The target was a DsrE/DsrF-like family protein from Methylacidimicrobium: MPGPPSPKQICLLLTVDRRSERFASFLQALEERRKQGDLVYLYCLDEGIREIDSFIPQAGPQLRLFGCAYAAMRRSLPRNPEVLYGGLGLLADLISGTDELLAF

The starting binder was this nanobody, numbered sequentially along the chain: QLQLQESGPGLVKPSETLSLTCTVSGGSISERGVLWGWIRQPPGKGLEWIGHIYYTGSTDYNPSLENRVTISVDTSKNQFSLKLSSVTAADTAVYYCARDNIVGPGDDHRGQGTLVTVSS

This is the structural model for those sequences.
Amino acid sequence: MPGPPSPKQICLLLTVDRRSERFASFLQALEERRKQGDLVYLYCLDEGIREIDSFIPQAGPQLRLFGCAYAAMRRSLPRNPEVLYGGLGLLADLISGTDELLAF
Amino acid sequence: QLQLQESGPGLVKPSETLSLTCTVSGGSISERGVLWGWIRQPPGKGLEWIGHIYYTGSTDYNPSLENRVTISVDTSKNQFSLKLSSVTAADTAVYYCARDNIVGPGDDHRGQGTLVTVSS
Repeated sequence: MPGPPSPKQICLLLTVDRRSERFASFLQALEERRKQGDLVYLYCLDEGIREIDSFIPQAGPQLRLFGCAYAAMRRSLPRNPEVLYGGLGLLADLISGTDELLAF
Repeated sequence: QLQLQESGPGLVKPSETLSLTCTVSGGSISERGVLWGWIRQPPGKGLEWIGHIYYTGSTDYNPSLENRVTISVDTSKNQFSLKLSSVTAADTAVYYCARDNIVGPGDDHRGQGTLVTVSS
């Protein structure tokens, strides 16, 4: 029997908060990729930065958390040590380093 | 082959600034997608993340230390540094510099560590 496939590395980009219908789609995608054993790199920006703290309990080797520093600053949100903050350069590096990008 | 080497004084007086340099060889400090960081291990305790600098110059620091910490890069010397101000005995630790990729496994490479003692 063939061995299990290597996990995919997936960049999920979240731009909306929980009020948006796209947030439900995001949660669905996140759950599906985690069930598949994929490594998820979640980058939150714009209104999505408001939701990043809710994912901290899930953070670990299969879910790494990134945030737009500008979006957090503009909204006076505290920095969290489980989150790596950066700008468009960080996002570009995540996109180029992962297998797939899904935006919400 | 990539190597990281910490250097700096092993003894620092209370209230002064601890200053360490990490020299990177076998690789470039400007490599895309790389975090350059500092961690420490106080005697008898676990590892404590101090902070890191992304190759673009963006920094993130441990919130418990952020008002005393500066991490910087000197690309011409292929080095990055740590300054920790207003030290006390609680800052006595083995200090390590480290390289990590933002994508993939964490803690890619670490130096051998250097003991810094804060003492009168």

Every structure and effect described here came from a computed prediction of the interface, and none was measured.

The first variant was p.Pro105Glu, at a CDR3 proline with no steady target contact. With this swap, the binder was predicted to hold the target less firmly, so the starting design stayed the running best. The variant could not be placed reliably on the target, which left no contacts to explain the loss.

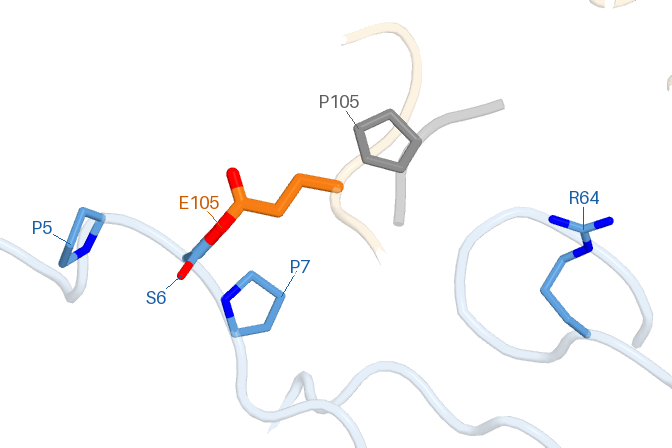
The p.Pro105Glu swap near target Pro5, Ser6, Pro7 and Arg64, with the old side chain gray, the new one orange and target residues blue. Only one of the repeated predictions is pictured each time, with dashes for its possible hydrogen bonds; only those that persist from model to model count as bonds in the text.

Next came p.Arg32Val, p.Asp60Trp and p.Ile102Lys. CDR1 Arg32 had formed a salt bridge with target Asp93, CDR2 Asp60 had grazed target Leu84, and CDR3 Ile102 had rested against target Phe66, Leu84, Leu90 and Leu94. Against the running best, predicted binding was judged worse. No dependable pose emerged. Losing a salt bridge and putting lysine in a hydrophobic patch were both plausible costs.

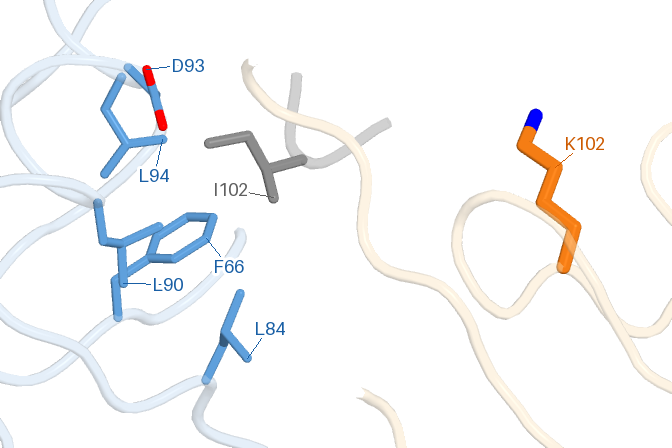
The p.Ile102Lys swap, overlaid on the earlier design's pose, with target Phe66, Leu84, Leu90 and Leu94.

The CDR2 swap p.Tyr54His replaced a tyrosine that lay against the target's helical Leu90 and Asp93 and hydrogen-bonded to the latter. Predicted affinity increased, and this variant became the running best. His54 kept the Leu90 contact and the hydrogen bond. Elsewhere, the backbone of binder Gly33 gained a hydrogen bond to target Asp93, and binder Asp60 settled against target Leu84. The smaller ring may have let the neighboring loops fit more closely.

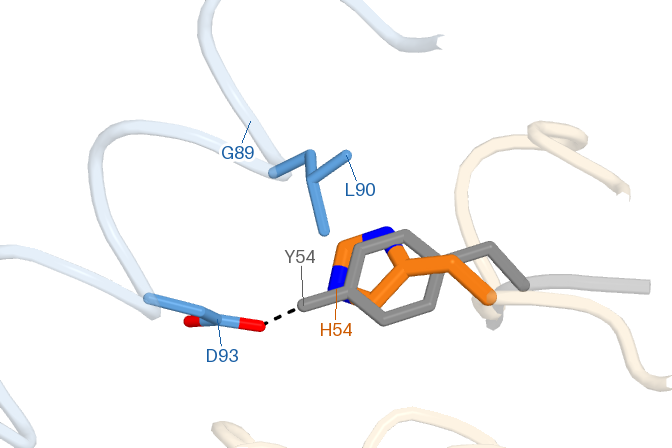
The p.Tyr54His swap with target Gly89, Leu90 and Asp93.

On that background, p.His54Phe was paired with p.Ile102Phe. Binder His54 had engaged target Leu90 and Asp93, while binder Ile102 had touched target Phe66, Asp93 and Leu94 and made a backbone hydrogen bond to target Arg64. In terms of predicted binding, the pair was a large step backward. The complex could not be modelled with confidence. Phenylalanine cannot supply histidine's hydrogen bond and may have been too bulky at 102, but neither swap was tested alone.

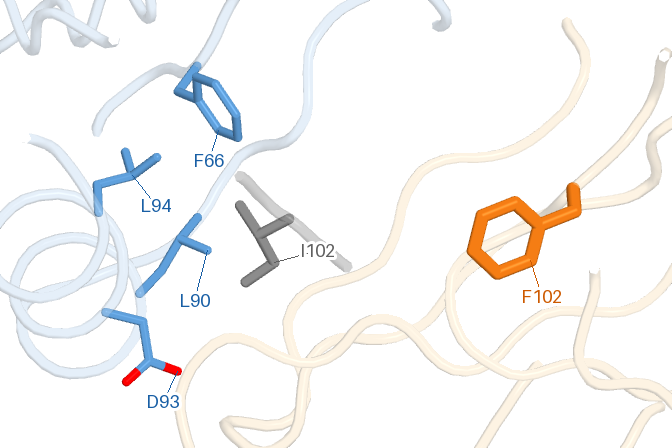
The p.Ile102Phe swap, overlaid on the earlier design's pose, with target Phe66, Leu90, Asp93 and Leu94.

Another variant combined p.Tyr55Arg, p.Ser58Asp and p.Val103Ile. In CDR2, Tyr55 had only brushed target Asp93, and Ser58 had hydrogen-bonded to the backbone of target Tyr85. CDR3 Val103 had contacted target Gln9, Tyr41, Gly97 and Thr98. Owing to these swaps, the modelled complex strengthened, and all three were carried forward.

Arg55 formed a salt bridge with target Asp93, Asp58 skimmed target Gly87, Leu88 and Gly89, and Ile103 lay against target Tyr41, Leu94 and Gly97. Binder Asp60 left target Leu84, and binder Gly104 lost a backbone hydrogen bond to target Gln9. The new charge pair and isoleucine's longer hydrophobic reach could each have outweighed those losses.

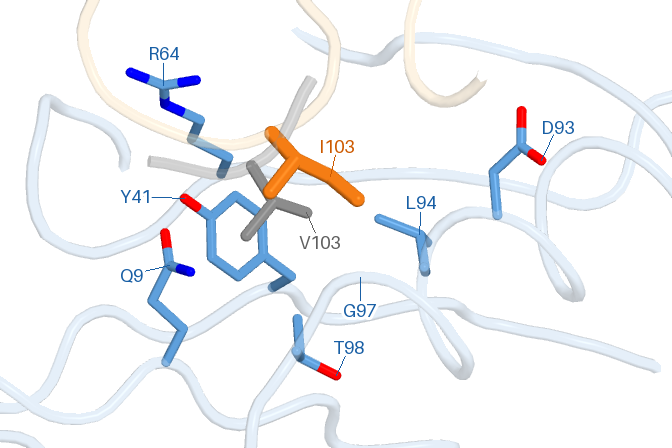
The p.Val103Ile swap with target Gln9, Tyr41, Leu94, Gly97 and Thr98.

The swaps p.Asp100Arg and p.Pro105Asp changed two CDR3 residues that had no lasting target contact. With both, the binder was predicted to hold the target more firmly, making this the running best. Arg100 leaned on target Leu84 and Asp105 formed a salt bridge with target Arg64, although binder Ile102 lost its backbone bond to that arginine. Either new contact with the target's strands may have helped. Since glutamate at 105 had fared worse in the starting design, negative charge there was apparently not enough by itself.

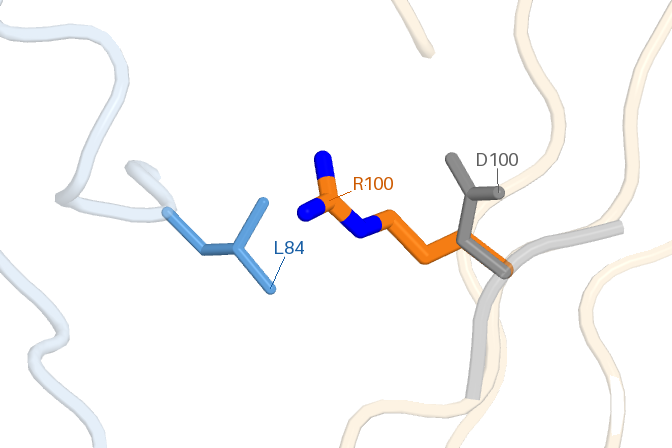
The p.Asp100Arg swap with target Leu84.

Then came p.Arg55Tyr, p.Asn101Asp and p.Ile103Val. Binder Arg55 had paired with target Asp93, CDR3 Asn101 had no steady partner, and binder Ile103 had touched target Tyr41, Leu94 and Gly97. Compared with the running best, computed binding was judged far worse. Neither Tyr55 nor Asp101 held a contact, while Val103 kept isoleucine's partners and added target Thr98. The missing salt bridge was the likeliest cause, though it was not isolated.

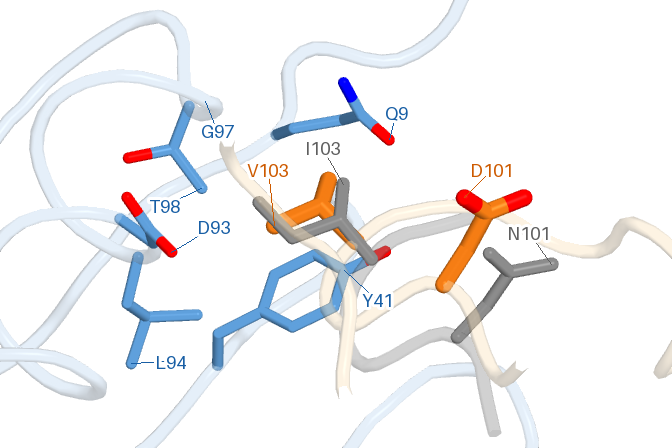
The p.Ile103Val and p.Asn101Asp swaps with target Tyr41, Leu94, Gly97 and Thr98.

The next variant carried p.Asp60Phe, p.Arg100Asp and p.Asp105Pro. In the running best, binder Asp60 formed a salt bridge with target Arg79 and touched target Tyr85, while binder Arg100 and Asp105 met target Leu84 and Arg64, respectively. Predicted affinity decreased sharply. Phe60 lay against target Ala69 and Tyr85, the other two positions disengaged, and binder His52 lost its hydrogen bond to the backbone of target Tyr85. Aromatic packing probably could not replace the lost charge pairing.

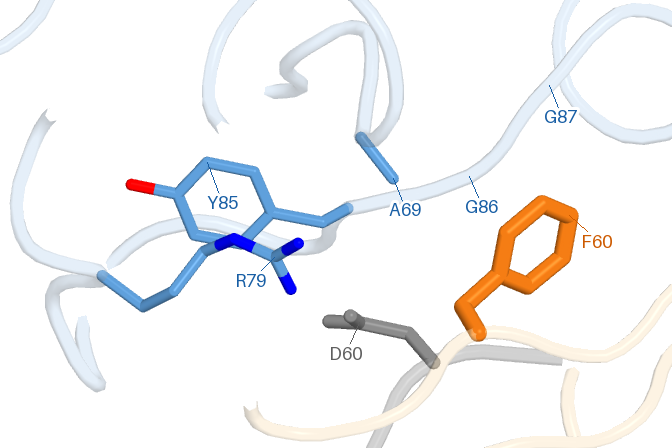
The p.Asp60Phe swap with target Ala69, Arg79, Tyr85, Gly86 and Gly87.

The p.Asp60Phe swap was also tried with p.Leu35Phe. CDR1 Leu35 had rested on target Leu84, and binder Asp60 had engaged target Arg79 and Tyr85. For predicted binding, this was a major step backward from the running best. Phe35 reached target Leu84 and Leu90, and binder Ile102 gained contact with target Asp93, but Phe60 kept only Tyr85. Both Phe60 variants lost the Arg79 salt bridge, suggesting that it mattered, although crowding at 35 could have contributed here.

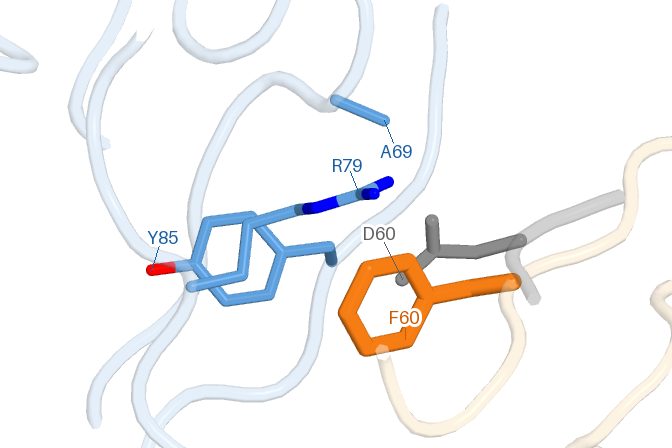
The p.Asp60Phe swap with target Ala69, Arg79 and Tyr85.

The single swap p.Asp58Asn neutralized a CDR2 residue that lightly touched target Gly87, Leu88 and Gly89. Owing to this change, the modelled complex weakened. Asn58 made only glancing contact with target Gly86 and Gly87. The result suggested a preference for the carboxylate, but such faint contacts did not explain why.

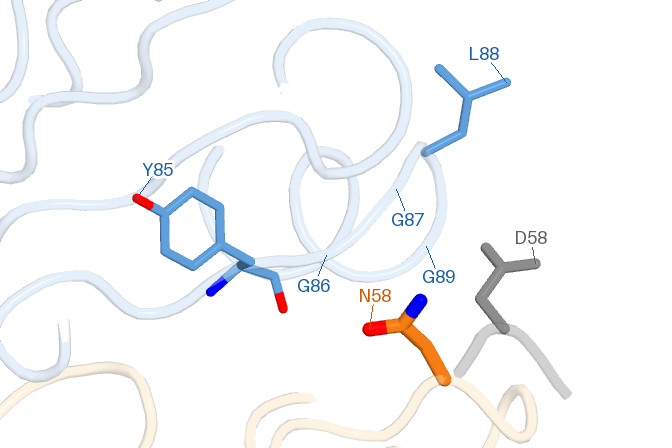
The p.Asp58Asn swap with target Tyr85 through Gly89.

In CDR3, p.Arg100Met and p.Ile103Leu replaced the arginine on target Leu84 and the isoleucine on target Tyr41, Leu94 and Gly97. With these swaps, the binder was expected to hold the target about as firmly, and the running best was retained. Met100 had no steady contact, and Leu103 kept only Tyr41 and Gly97. The lost packing therefore seemed dispensable, at least in this combination.

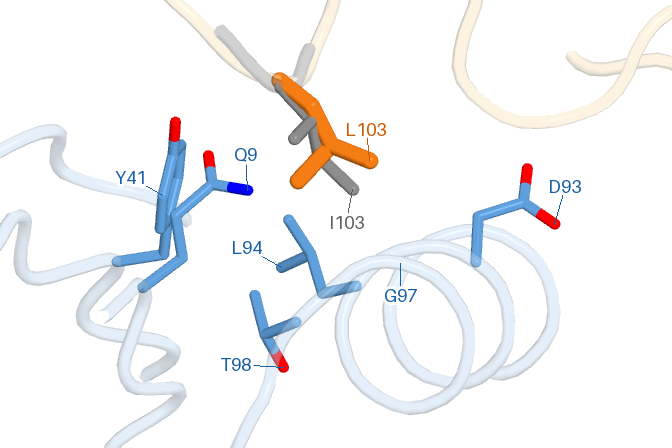
The p.Ile103Leu swap with target Tyr41, Leu94 and Gly97.

The p.Glu31Ser variant changed a CDR1 glutamate that had no stable target partner. Its predicted binding was judged roughly equivalent to that of the running best, and it was not adopted. Ser31 also lacked a partner, which probably explained why removing the charge mattered so little.

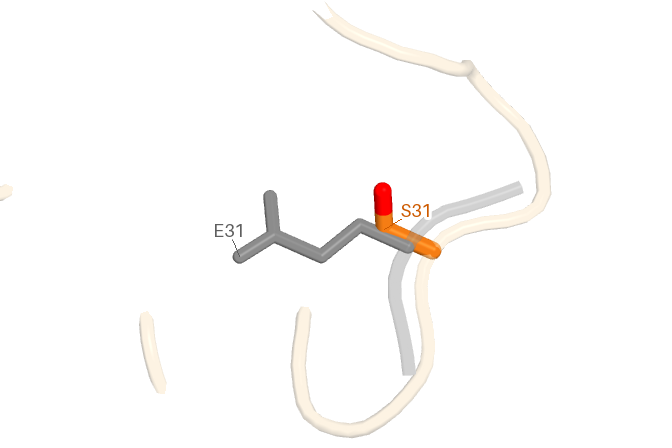
The p.Glu31Ser swap, with no target residue close enough to be drawn.

In CDR2, p.Thr56Ser removed a methyl group from a residue that grazed target Gly89. Computed affinity was essentially maintained, and the running best stood. Ser56 made the same faint contact, so the methyl group appeared to contribute little.

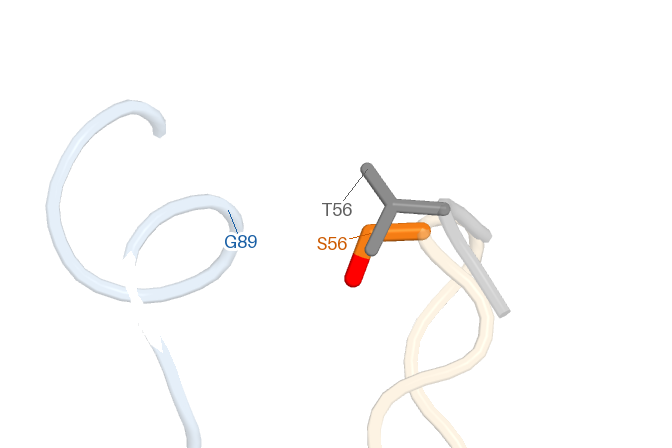
The p.Thr56Ser swap with target Gly89.

Next, p.Asn101Asp was tried alone, at a CDR3 position without steady target contact. In terms of predicted binding, it was neither a clear gain nor a clear loss, and it was not kept. Asp101 likewise found no partner. This suggested that the earlier large drop involving this swap had come mainly from the accompanying changes at binder positions 55 or 103.

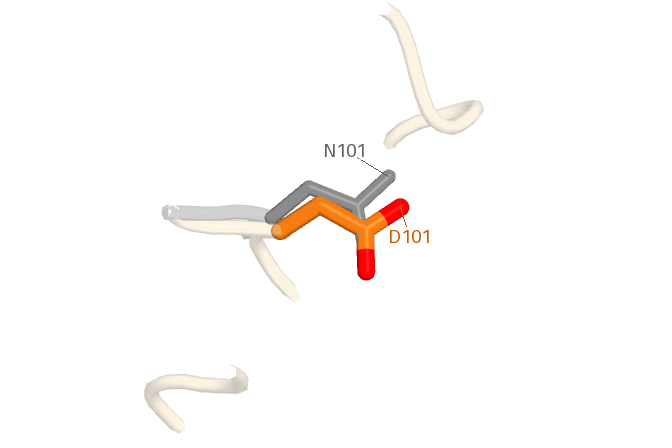
The p.Asn101Asp swap, with no target residue near enough to be shown.

The combination p.Arg32Asn, p.Arg55Thr and p.Asp105Asn replaced the binder arginines paired with target Asp93 and the binder aspartate paired with target Arg64. Owing to these swaps, the predicted complex weakened. Asn32 only brushed Asp93, and Thr55 and Asn105 held no contacts, though binder Ile102 picked up Asp93. Neutral polar groups seemed poor substitutes for these salt bridges, whose separate contributions remained unknown.

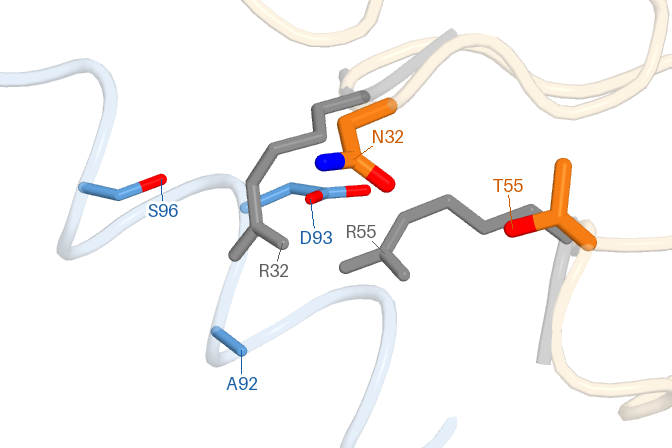
The p.Arg32Asn and p.Arg55Thr swaps with target Ala92, Asp93 and Ser96.

Another variant brought together p.Leu35Gln, p.Tyr61Gly and p.Gly104Ser. CDR1 Leu35 had contacted target Leu84, CDR2 Tyr61 had skimmed target Arg79, and the backbone of CDR3 Gly104 had hydrogen-bonded to target Tyr41 and Arg64. With these swaps, the binder was predicted to hold the target less firmly.

Gln35 and Gly61 kept their predecessors' contacts, but Ser104 merely grazed Arg64. The backbone bonds shifted to binder Ile103, which lost target Leu94, and binder Arg100 came away from target Leu84. Replacing glycine may have reshaped CDR3, although a polar glutamine against leucine could also have been costly.

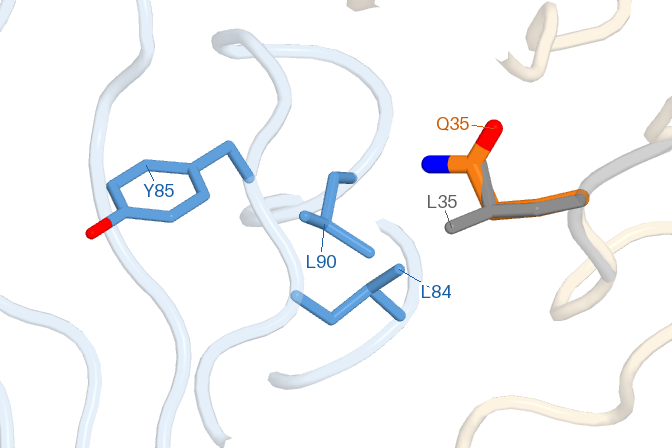
The p.Leu35Gln swap with target Leu84, Tyr85 and Leu90.

The p.Arg100Asn variant replaced the CDR3 arginine lying against target Leu84. Against the running best, its predicted binding was judged worse. Asn100 made no steady contact. Methionine had lost the same contact without an evident penalty alongside p.Ile103Leu, so that loss was an incomplete explanation. A long side chain may simply have suited this position better than a short polar one.

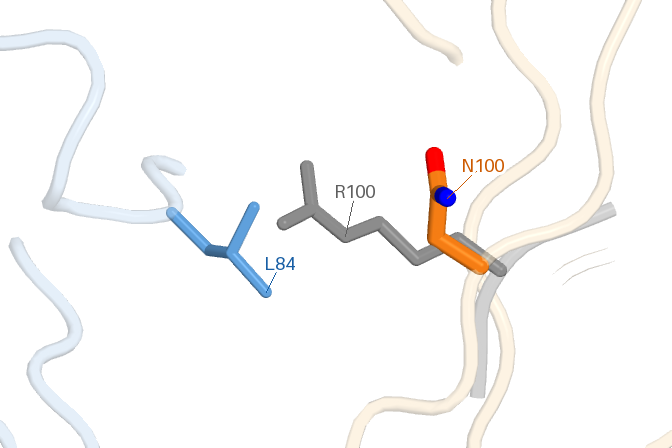
The p.Arg100Asn swap with target Leu84.

The best design overall carried p.Tyr54His, p.Tyr55Arg, p.Ser58Asp, p.Asp100Arg, p.Val103Ile and p.Pro105Asp. Its predicted binding was far better than that of the starting nanobody, with moderate confidence in the modelled interface.

Its sequence was: QLQLQESGPGLVKPSETLSLTCTVSGGSISERGVLWGWIRQPPGKGLEWIGHIHRTGDTDYNPSLENRVTISVDTSKNQFSLKLSSVTAADTAVYYCARRNIIGDGDDHRGQGTLVTVSS

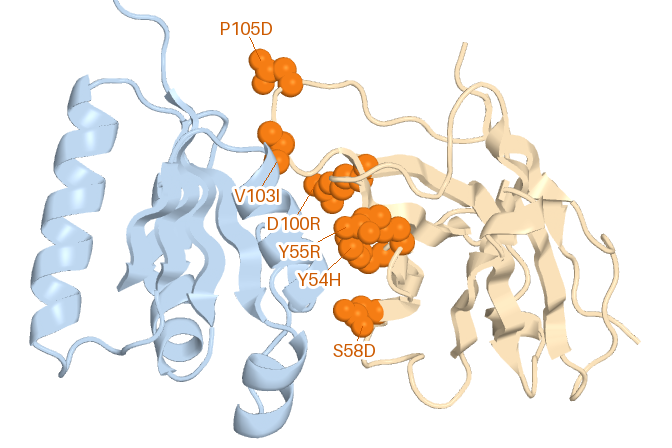
The whole final complex, with the target pale blue, the binder pale orange and side chains that differ from the start as orange spheres.

For this target, the predictions favored complementary charges around a hydrophobic patch. Target Asp93 was best served by binder Arg32 and Arg55, with hydrogen bonds from binder His54 and the Gly33 backbone. Target Arg79 and Arg64 were matched by aspartates at binder positions 60 and 105, and aspartate was preferred to asparagine at 58. Aliphatic side chains at binder positions 35, 102 and 103 covered target Tyr41, Phe66, Leu84, Leu90 and Leu94, while binder His52 and the Gly104 backbone added hydrogen bonds. Binder position 100 appeared to prefer a long side chain, whereas 31, 56 and 101 tolerated the single swaps tried.

The predictions argued against removing the salt bridges, placing bulky aromatics at binder positions 35, 60 or 102, putting lysine at 102, or replacing binder Gly104. Those cautions came from combined swaps, so they were less certain for any one position than the preferences for binder His54, Asp58 and Arg100, each supported by a single-swap comparison.